# Designing a Nanobody Against a Nudix Hydrolase Domain

The target is a Nudix hydrolase domain-containing protein from *Mesotoga*; the sequence shown may be one domain of it.

Target: MKVEFYERCQIEDKKLMYAVVVSNYRGSWLFVRHKARTTWEIPGGRREYDEPIIETAHRELFEETGALKYVLTEVCDYSVTGDSPDYGRVYFAEIAELGQLPSFEIAARTLSTNLPDQMTYPDIQSQIFEKVLAIRERGHLF

Starting nanobody: EVQLVESGGGVVQPGGSLRLSCVASRIISEDFMTAWYRQTPGNQRDWLATILSQIIILYADSVKGRFTVSRDNAKNTVYLQMNSLRPEDTALYYCRDYRGHYWGQGTLVTVSS

In silico complex, binder last:
């Protein structure tokens, strides 16, 4: 599966299907596990009809992690090659305050210094995670 | 299940103000995600603002500084305060409850001389 990265906000909002929110809380990375799964994911999800992708990012971050105070920064766009191009926008969330995990589709959240070993979409999400780390290390964002 | 009722629409002159209300037909839970949209004939609905929690409120650039969302949990009501109204704000205004994926019926706002 091929993932291509684009400059921040290069893809038109209406083409974006996913928001991915690489999230940091007190120096640790935040990952979530869906109720029907044993694997971990970067917070995020599908755009609902008519909402802008920034709203998807905020909504999924709250629904999946319970984050209450944070700074959300646009990092880059990506595509996944397949039957048709799936576009997404990558955000970085620096979380100051976590609340209780809302009663939606997430069974657990975890804090880790690195990417967990058992990811649901290891090829796609590992590349996204490493891209955010590389950009952050260069001091060009956030 | 849950019905949403928008109210407060009407005719107002440019520069005027209106306050819209969005009331759920029953208590749906303590901190619901609610969003305001508007629609003109022949166009898609435009997102305006979202309240995710007591402290997370988002605005579209086109309304930032003019529109304010607030919530009264005791009344199960979300408000959209619209100030400095312009003719281009003329539209049918909707609220939506994202947890239940329900739309209101809409309330018409007309800004004209």
């Amino acid at each position: 599966m091929k993932v291509e990265f684009y400059e921040r906000c290069q893809i038109e909002d209406k083409k974006l299907m996913y928001a991915v929110v690489v999230s940091n809380y007190r120096g640790s990375w935040l990952f979530v596990r869906h109720k029907a799964r044993t694997t971990w994911e970067i917070p995020g999800g599908r755009r609902e009809y008519d909402e802008p992708i920034i709203e998807t990012a905020h909504r999924e971050l709250f629904e999946e992690t319970g984050a209450l105070k944070y700074v959300l920064t646009e990092v880059c766009d990506y595509s996944v090659t397949g039957d048709s191009p799936d576009y997404g926008r990558v955000y970085f969330a620096e979380i100051a305050e976590l609340g209780q995990l809302p009663s939606f589709e997430i069974a657990a959240r975890t804090l880790s210094t690195n990417l967990p070993d058992q990811m649901t979409y290891p090829d796609i999400q590992s590349q996204i995670f490493e891209k955010v780390l590389a950009i952050r290390e260069r001091g060009h964002l956030f | 299940e849950v019905q949403l009722v928008e109210s407060g629409g009407g005719v107002v002159q440019p520069g005027g103000s209106l306050r819209l209300s969005c009331v759920a037909s029953r208590i749906i839970s303590e901190d619901f995600m609610t969003a305001w949209y508007r629609q003109t004939p022949g166009n898609q609905r435009d997102w305006l603002a979202t309240i995710l929690s007591q402290i997370i409120i988002l605005y579209a650039d086109s309304v930032k500084g003019r529109f304010t969302v607030s919530r009264d949990n005791a009344k199960n009501t979300v408000y959209l305060q619209m100030n400095s109204l312009r003719p281009e704000d003329t539209a049918l205004y909707y609220c939506r409850d994202y947890r239940g994926h329900y739309w209101g019926q809409g309330t018409l706002v007309t800004v004209s001389s």

All structures here are computed models, and whether each change helped or hurt binding was likewise predicted by computation, not measured in an experiment.

## Step 1: L52Q + Y98K

L52Q in CDR2 and Y98K in CDR3 were made together, and the modelled interface deteriorated, so the parent stayed as it was. (Residues are numbered sequentially along each chain, not by an antibody scheme.) L52Q swapped a greasy side chain for a polar one of similar length; Y98K replaced an aromatic ring with a flexible, positively charged chain. Neither the parent nor the variant could be placed reliably on the target, so no contacts are available to explain the loss or to divide it between the two changes.

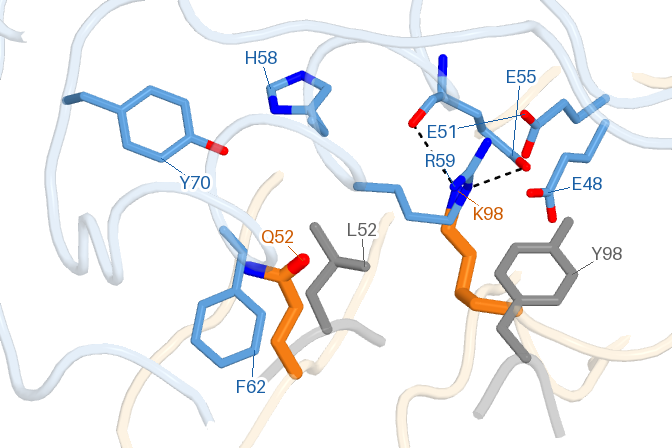
Close-up of L52Q and Y98K, with the old side chains in gray, the new ones in orange and target residues E48, E51, E55, H58, R59, F62 and Y70 in blue. These views use one predicted model apiece and draw its polar contacts as dashes; the description keeps to bonds found in a majority of the models.

## Step 2: T50L + H101D

With T50L in CDR2 and H101D in CDR3, the modelled interface deteriorated again, and the parent was kept. T50L removed a hydroxyl group that can hydrogen-bond and put a bulkier, purely hydrophobic side chain in its place. H101D exchanged a histidine ring for a short, negatively charged group. The placement on the target was still unreliable before and after, so the model cannot show which partners either residue gained or lost.

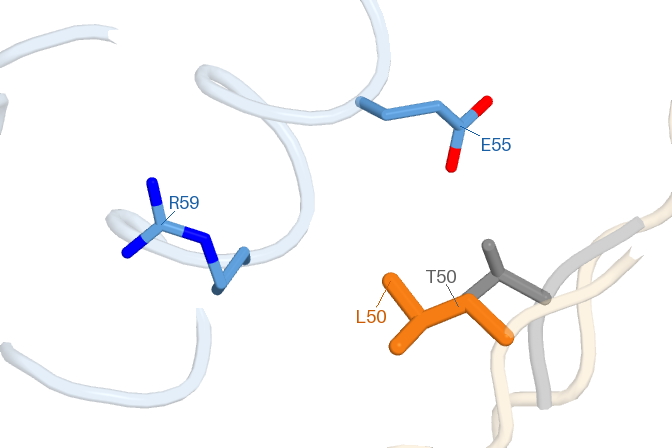
Close-up of T50L, with target residues E55 and R59.

## Step 3: I55W + R99K

I55W in CDR2 and R99K in CDR3 left the modelled interface about where it was, and the parent was retained. The two changes differ in kind: isoleucine to tryptophan adds a large aromatic surface, while arginine to lysine keeps the positive charge and alters only the group that carries it. With no dependable placement for either design, the flat result cannot be read as proof that both positions are tolerant. A small gain and a small loss could also have cancelled.

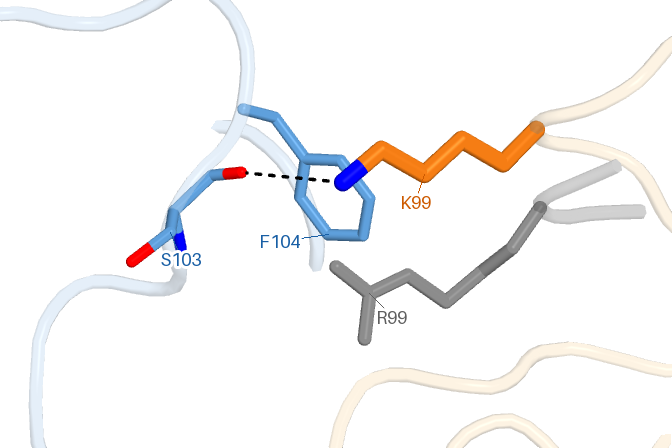
Close-up of R99K, with target residues S103 and F104.

## Step 4: Y98A + R99Y

Two neighbours in CDR3 changed at once, Y98A and R99Y, and the modelled interface deteriorated; the parent carried on unchanged. In effect the aromatic ring moved one place along the loop, the positive charge at 99 disappeared, and position 98 was cut back to a methyl group. Any of these could have mattered. The binder's position on the target was uncertain in both models, so the contacts offer no way to choose among them.

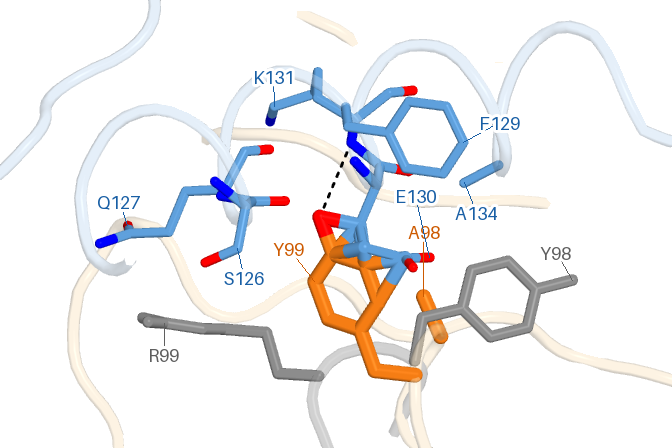
Close-up of Y98A and R99Y, the old binder laid onto the new pose, with target residues S126, Q127, F129, E130, K131 and A134.

## Step 5: T50H + R96K

T50H in CDR2 was paired with R96K at the start of CDR3; the modelled interface deteriorated, and the parent did not change. Threonine is small and polar, whereas histidine is polar but much larger. R96K was the milder swap, since both side chains are long and positively charged. It is tempting to blame T50H for that reason, but the pair was never separated, and without a trustworthy placement there are no contacts to settle the question.

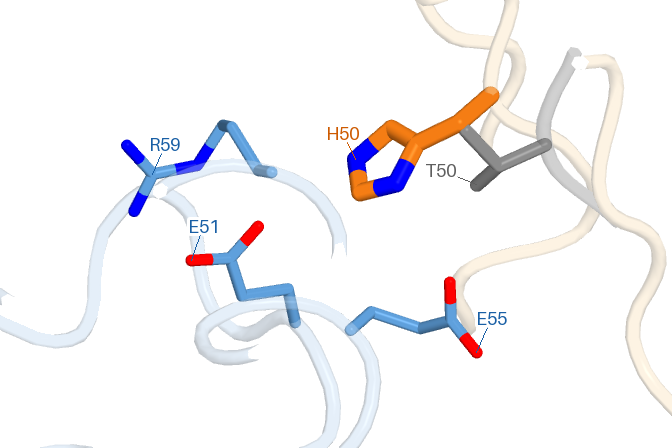
Close-up of T50H, with target residues E51, E55 and R59.

## Step 6: Y98F + R99N

Y98F and R99N, both in CDR3, came next, and the modelled interface deteriorated, leaving the parent in place. Y98F is a subtle change, removing only the ring's hydroxyl. R99N is a larger one, replacing a long charged side chain with a short neutral one that can still hydrogen-bond. As before, neither model gave a dependable placement, so the cause remains open.

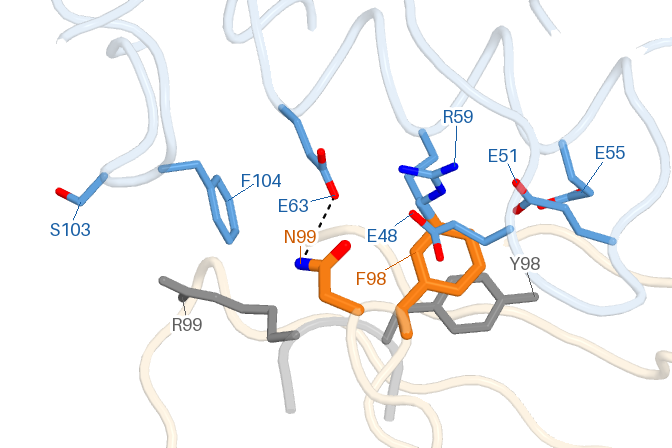
Close-up of Y98F and R99N, with target residues E48, E51, E55, R59, E63, S103 and F104.

## Step 7: L52M + I56S

In CDR2, L52M and I56S were introduced together, the modelled interface deteriorated, and the parent was kept. L52M exchanged one hydrophobic side chain for another that is more flexible. I56S did something more drastic, trading a branched greasy group for a small polar one. The second change costs more hydrophobic surface, but no reliable contacts exist here to show whether that surface was in use.

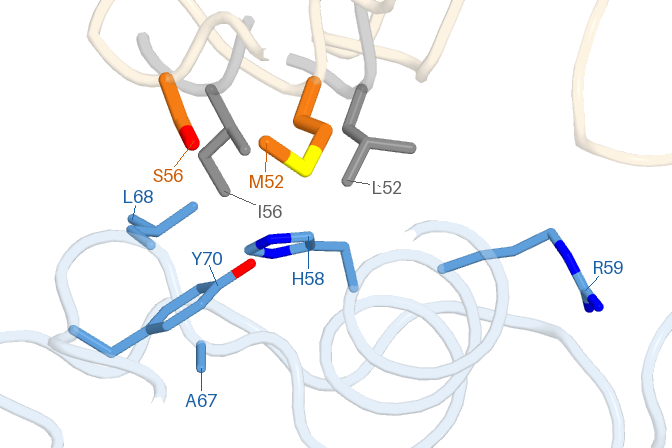
Close-up of L52M and I56S, with target residues H58, R59, A67, L68 and Y70.

## Step 8: Q54G + Y98K

Q54G in CDR2 and Y98K in CDR3 were combined, and the modelled interface improved by a large margin; this design became the new parent. The binder could now be placed with confidence. K98 formed salt bridges with target E51 and E55, although it also lay near the like-charged target R59. G54 itself had no lasting contact.

The lysine's positive charge probably suits this acidic patch. Even so, Y98K had also been present in step 1, beside L52Q, where the result was a loss. The gain therefore belongs to the pair, not to the lysine alone.

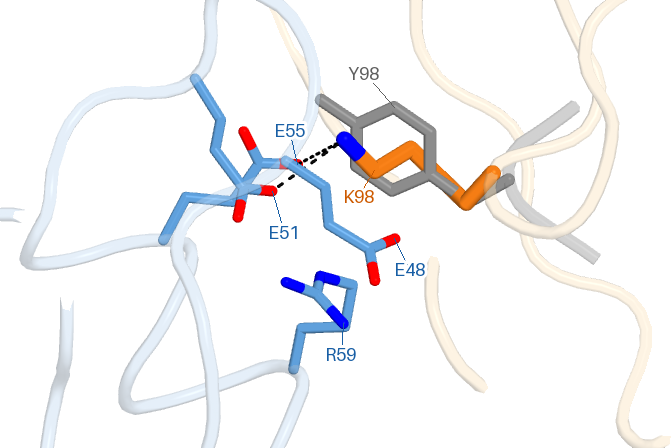
Close-up of Y98K, with target residues E48, E51, E55 and R59.

## Step 9: M33L + H101K

M33L in CDR1 and H101K in CDR3 made the modelled interface deteriorate, and the step 8 design remained the parent. In that parent, M33 lay against target F62, E63 and F104, while H101 contacted target Y49 and hydrogen-bonded to it. Afterwards L33 had only a marginal contact with Y49, and K101 had no stable partner.

The whole binder also shifted. Framework residue Y37 gained a hydrogen bond to target E55 and a contact with P52, and W47 reached H58, but D31 lost P102 and F104. One likely reason for the loss is that the new contacts did not make up for those M33 and H101 gave up.

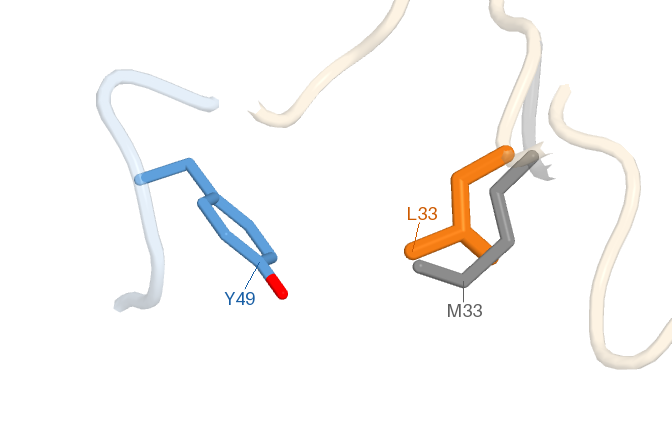
Close-up of M33L, the old binder laid onto the new pose, with target residue Y49.

## Step 10: S53P + I55D

S53P and I55D, both in CDR2, were made together; the modelled interface improved, and the result became the parent. Position 53 touched target F62 before and after, with proline offering a less polar surface than serine. I55 had made only a slight contact with target L68, and D55 made no lasting one, so little was given up there.

Nearby, D31 moved from target P102 to F62, while M33 lost its contacts with F62 and F104. On balance the contact list does not clearly account for the improvement, and the two changes cannot be told apart.

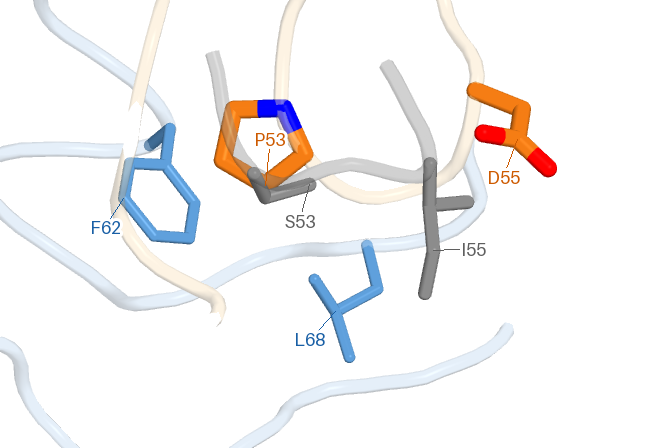
Close-up of S53P and I55D, with target residues F62 and L68.

## Step 11: D31N + L52T

D31N in CDR1 and L52T in CDR2 brought a large improvement in the modelled interface, and this design took over as the parent. Neither residue gained contacts of its own. N31 kept only a faint touch on target F62, where D31 had sat firmly, and T52 held on to target H58 but let go of R59.

The notable gain was next door: F32 now lay against target F62, E63 and F104. In exchange, M33 lost E63, W47 lost a hydrogen bond to E55, and R99 lost a salt bridge with E63. The improvement may reflect F32's aromatic ring settling among the target's own aromatic side chains, though which change allowed this is unknown.

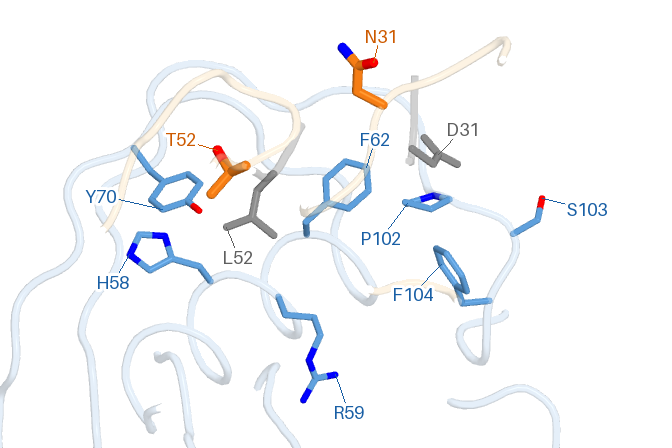
Close-up of D31N and L52T, with target residues H58, R59, F62, Y70, P102, S103 and F104.

## Step 12: T50R + D55S

T50R and D55S in CDR2 caused a large deterioration in the modelled interface, and the step 11 parent was retained. On paper T50R looks attractive: T50 had contacted target E55 and hydrogen-bonded to it, and R50 kept the contact while adding a salt bridge. D55's slight contact with target K69 vanished with serine.

The heavier cost appeared in CDR1, where F32 lost F62, E63 and F104. Arginine is far bulkier than threonine, so it may have disturbed the fit, but D55S was changed too. A new salt bridge does not guarantee a better interface.

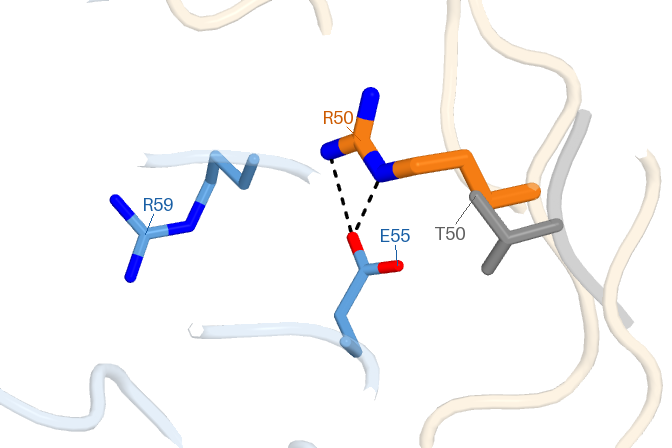
Close-up of T50R, with target residues E55 and R59.

## Step 13: G54W + R96V

When G54W in CDR2 was joined by R96V in CDR3, the modelled interface deteriorated severely, and the parent stayed. G54 had been hydrogen-bonding to target K69 through its backbone, and R96 had no lasting contact with the target. In the variant, the binder could no longer be placed reliably.

Glycine has no side chain, and tryptophan has the largest of all, so crowding at position 54 is a plausible cause. R96V remains a possible contributor.

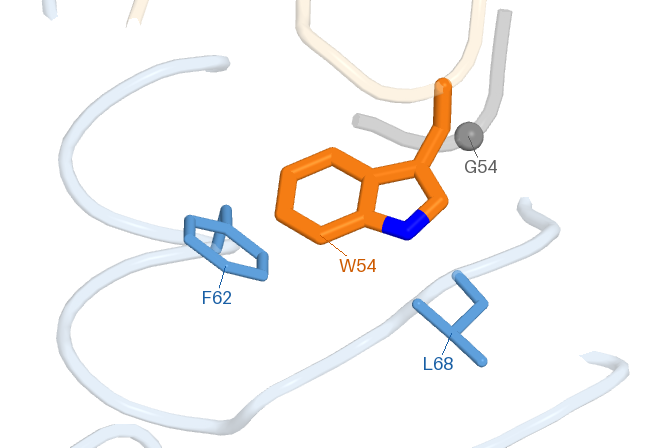
Close-up of G54W, with target residues F62 and L68.

## Step 14: P53E + R99H

P53E in CDR2 and R99H in CDR3 were tried together, the modelled interface deteriorated greatly, and the parent was not replaced. Locally the picture looked sound. E53 still touched target F62, and H99 kept F104 while adding a contact and a hydrogen bond to E63. M33 and W47 each gained an interaction with E55.

Yet F32 again lost F62, E63 and F104. A charged glutamate is probably a poorer match than proline for the greasy ring of F62, but the pair was not separated.

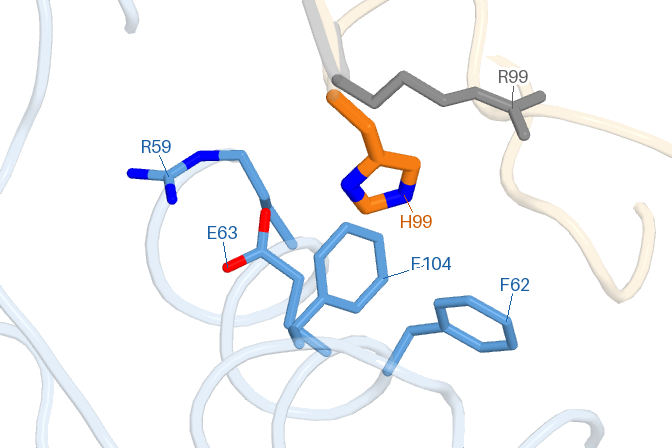
Close-up of R99H, with target residues R59, F62, E63 and F104.

## Step 15: P53G + K98T

P53G in CDR2 and K98T in CDR3 brought another large deterioration in the modelled interface, so the parent held. G53 gave up target F62 for a faint touch on L68. K98 had bridged target E51 and E55; T98, uncharged and shorter, rested on R59 instead.

R96 did form a salt bridge with E55, W47 hydrogen-bonded to it, and N31 reached L68, but F32 lost F62, E63 and F104. Loss of the lysine's charge beside two acids is a likely part of the cost, with P53G as a possible partner in it.

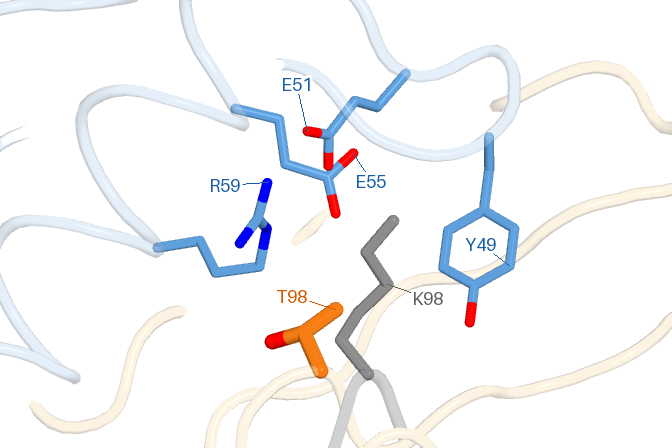
Close-up of K98T, with target residues Y49, E51, E55 and R59.

## Step 16: A35S + G54Y

A35S in CDR1 and G54Y in CDR2 left the modelled interface far worse, and the parent was kept. A35 had made only a marginal contact with target E55, and alanine to serine is a small change that adds one hydroxyl. G54 had held target K69 by its backbone hydrogen bond. With both changes in place, no dependable placement remained.

The bulky tyrosine is the likelier culprit, by the same reasoning about size as in step 13, though A35S was never tested without it.

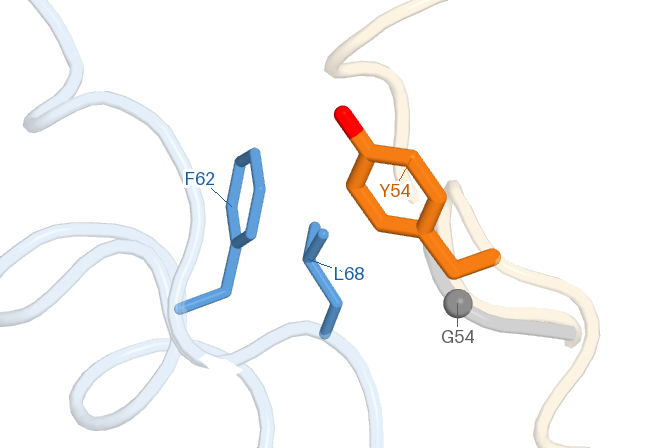
Close-up of G54Y, with target residues F62 and L68.

## Step 17: F32W + T50L

With F32W in CDR1 and T50L in CDR2, the modelled interface deteriorated, and the parent stood. F32 had been touching target R59, F62, E63 and F104; W32 kept no lasting contact with any of them. L50 still lay against E55 and added H58, but lost the hydrogen bond that T50 had made to E55.

W47 regained a hydrogen bond to E55 and K98 reached R59, while L58 lost E55. Tryptophan is aromatic too, so its greater size may be what did not fit.

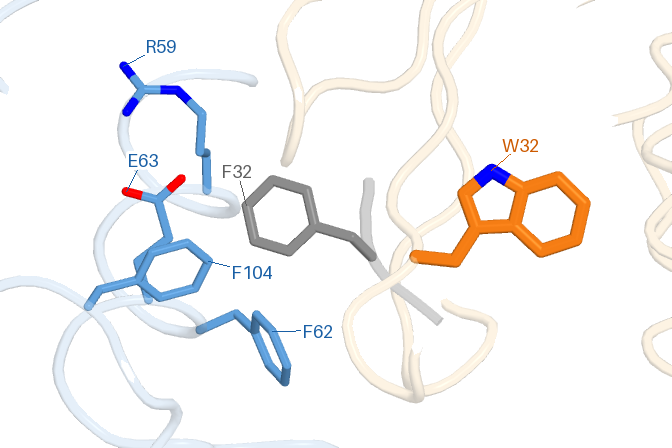
Close-up of F32W, with target residues R59, F62, E63 and F104.

## The best design

The best design overall was the one made in step 11. It carries D31N, L52T, S53P, Q54G, I55D and Y98K, and its modelled interface is far better than that of the starting nanobody.

Final design: EVQLVESGGGVVQPGGSLRLSCVASRIISENFMTAWYRQTPGNQRDWLATITPGDIILYADSVKGRFTVSRDNAKNTVYLQMNSLRPEDTALYYCRDKRGHYWGQGTLVTVSS

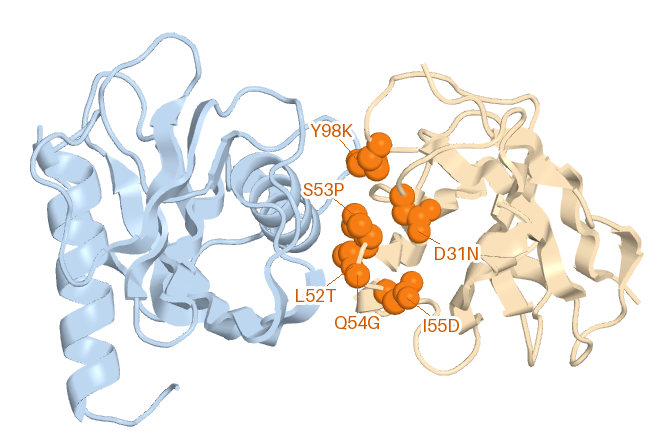
The whole final complex, with the target in pale blue, the binder in pale orange and the side chains that differ from the start shown as orange spheres.

## What this target wants from a binder

The predictions favor a binder that matches two neighbouring features of the target: an acidic patch at E51 and E55, and a greasy, aromatic area at F62 and F104.

For the acidic patch, position 98 favors a long, positively charged side chain. Lysine bridges both acids, and the design that replaced it with threonine fared much worse. Lysine still needs the right surroundings, since it did not help in step 1. Position 50 favors a small polar residue: threonine hydrogen-bonds to E55, and every design with leucine, histidine or arginine there was predicted to be worse, always alongside a second change.

For the aromatic area, position 32 favors phenylalanine. Its contacts with F62 and F104 appeared in the best design and were missing from the modelled variants that fell behind it. Proline at 53 suits F62 better than glutamate or glycine appeared to, again with partner changes in play.

Position 54 favors glycine, whose backbone reaches K69. Both large aromatic replacements coincided with the loss of a reliable placement. R99, which touches F104, is less clear: lysine made little difference in the starting design, while tyrosine, asparagine and histidine all appeared in designs that did worse.

Avoid bulk at 50 and 54, avoid losing the positive charge at 98, and be wary of adding one attractive polar contact if it costs F32 its place. Because every step changed two residues, these are preferences to test one at a time, not settled rules.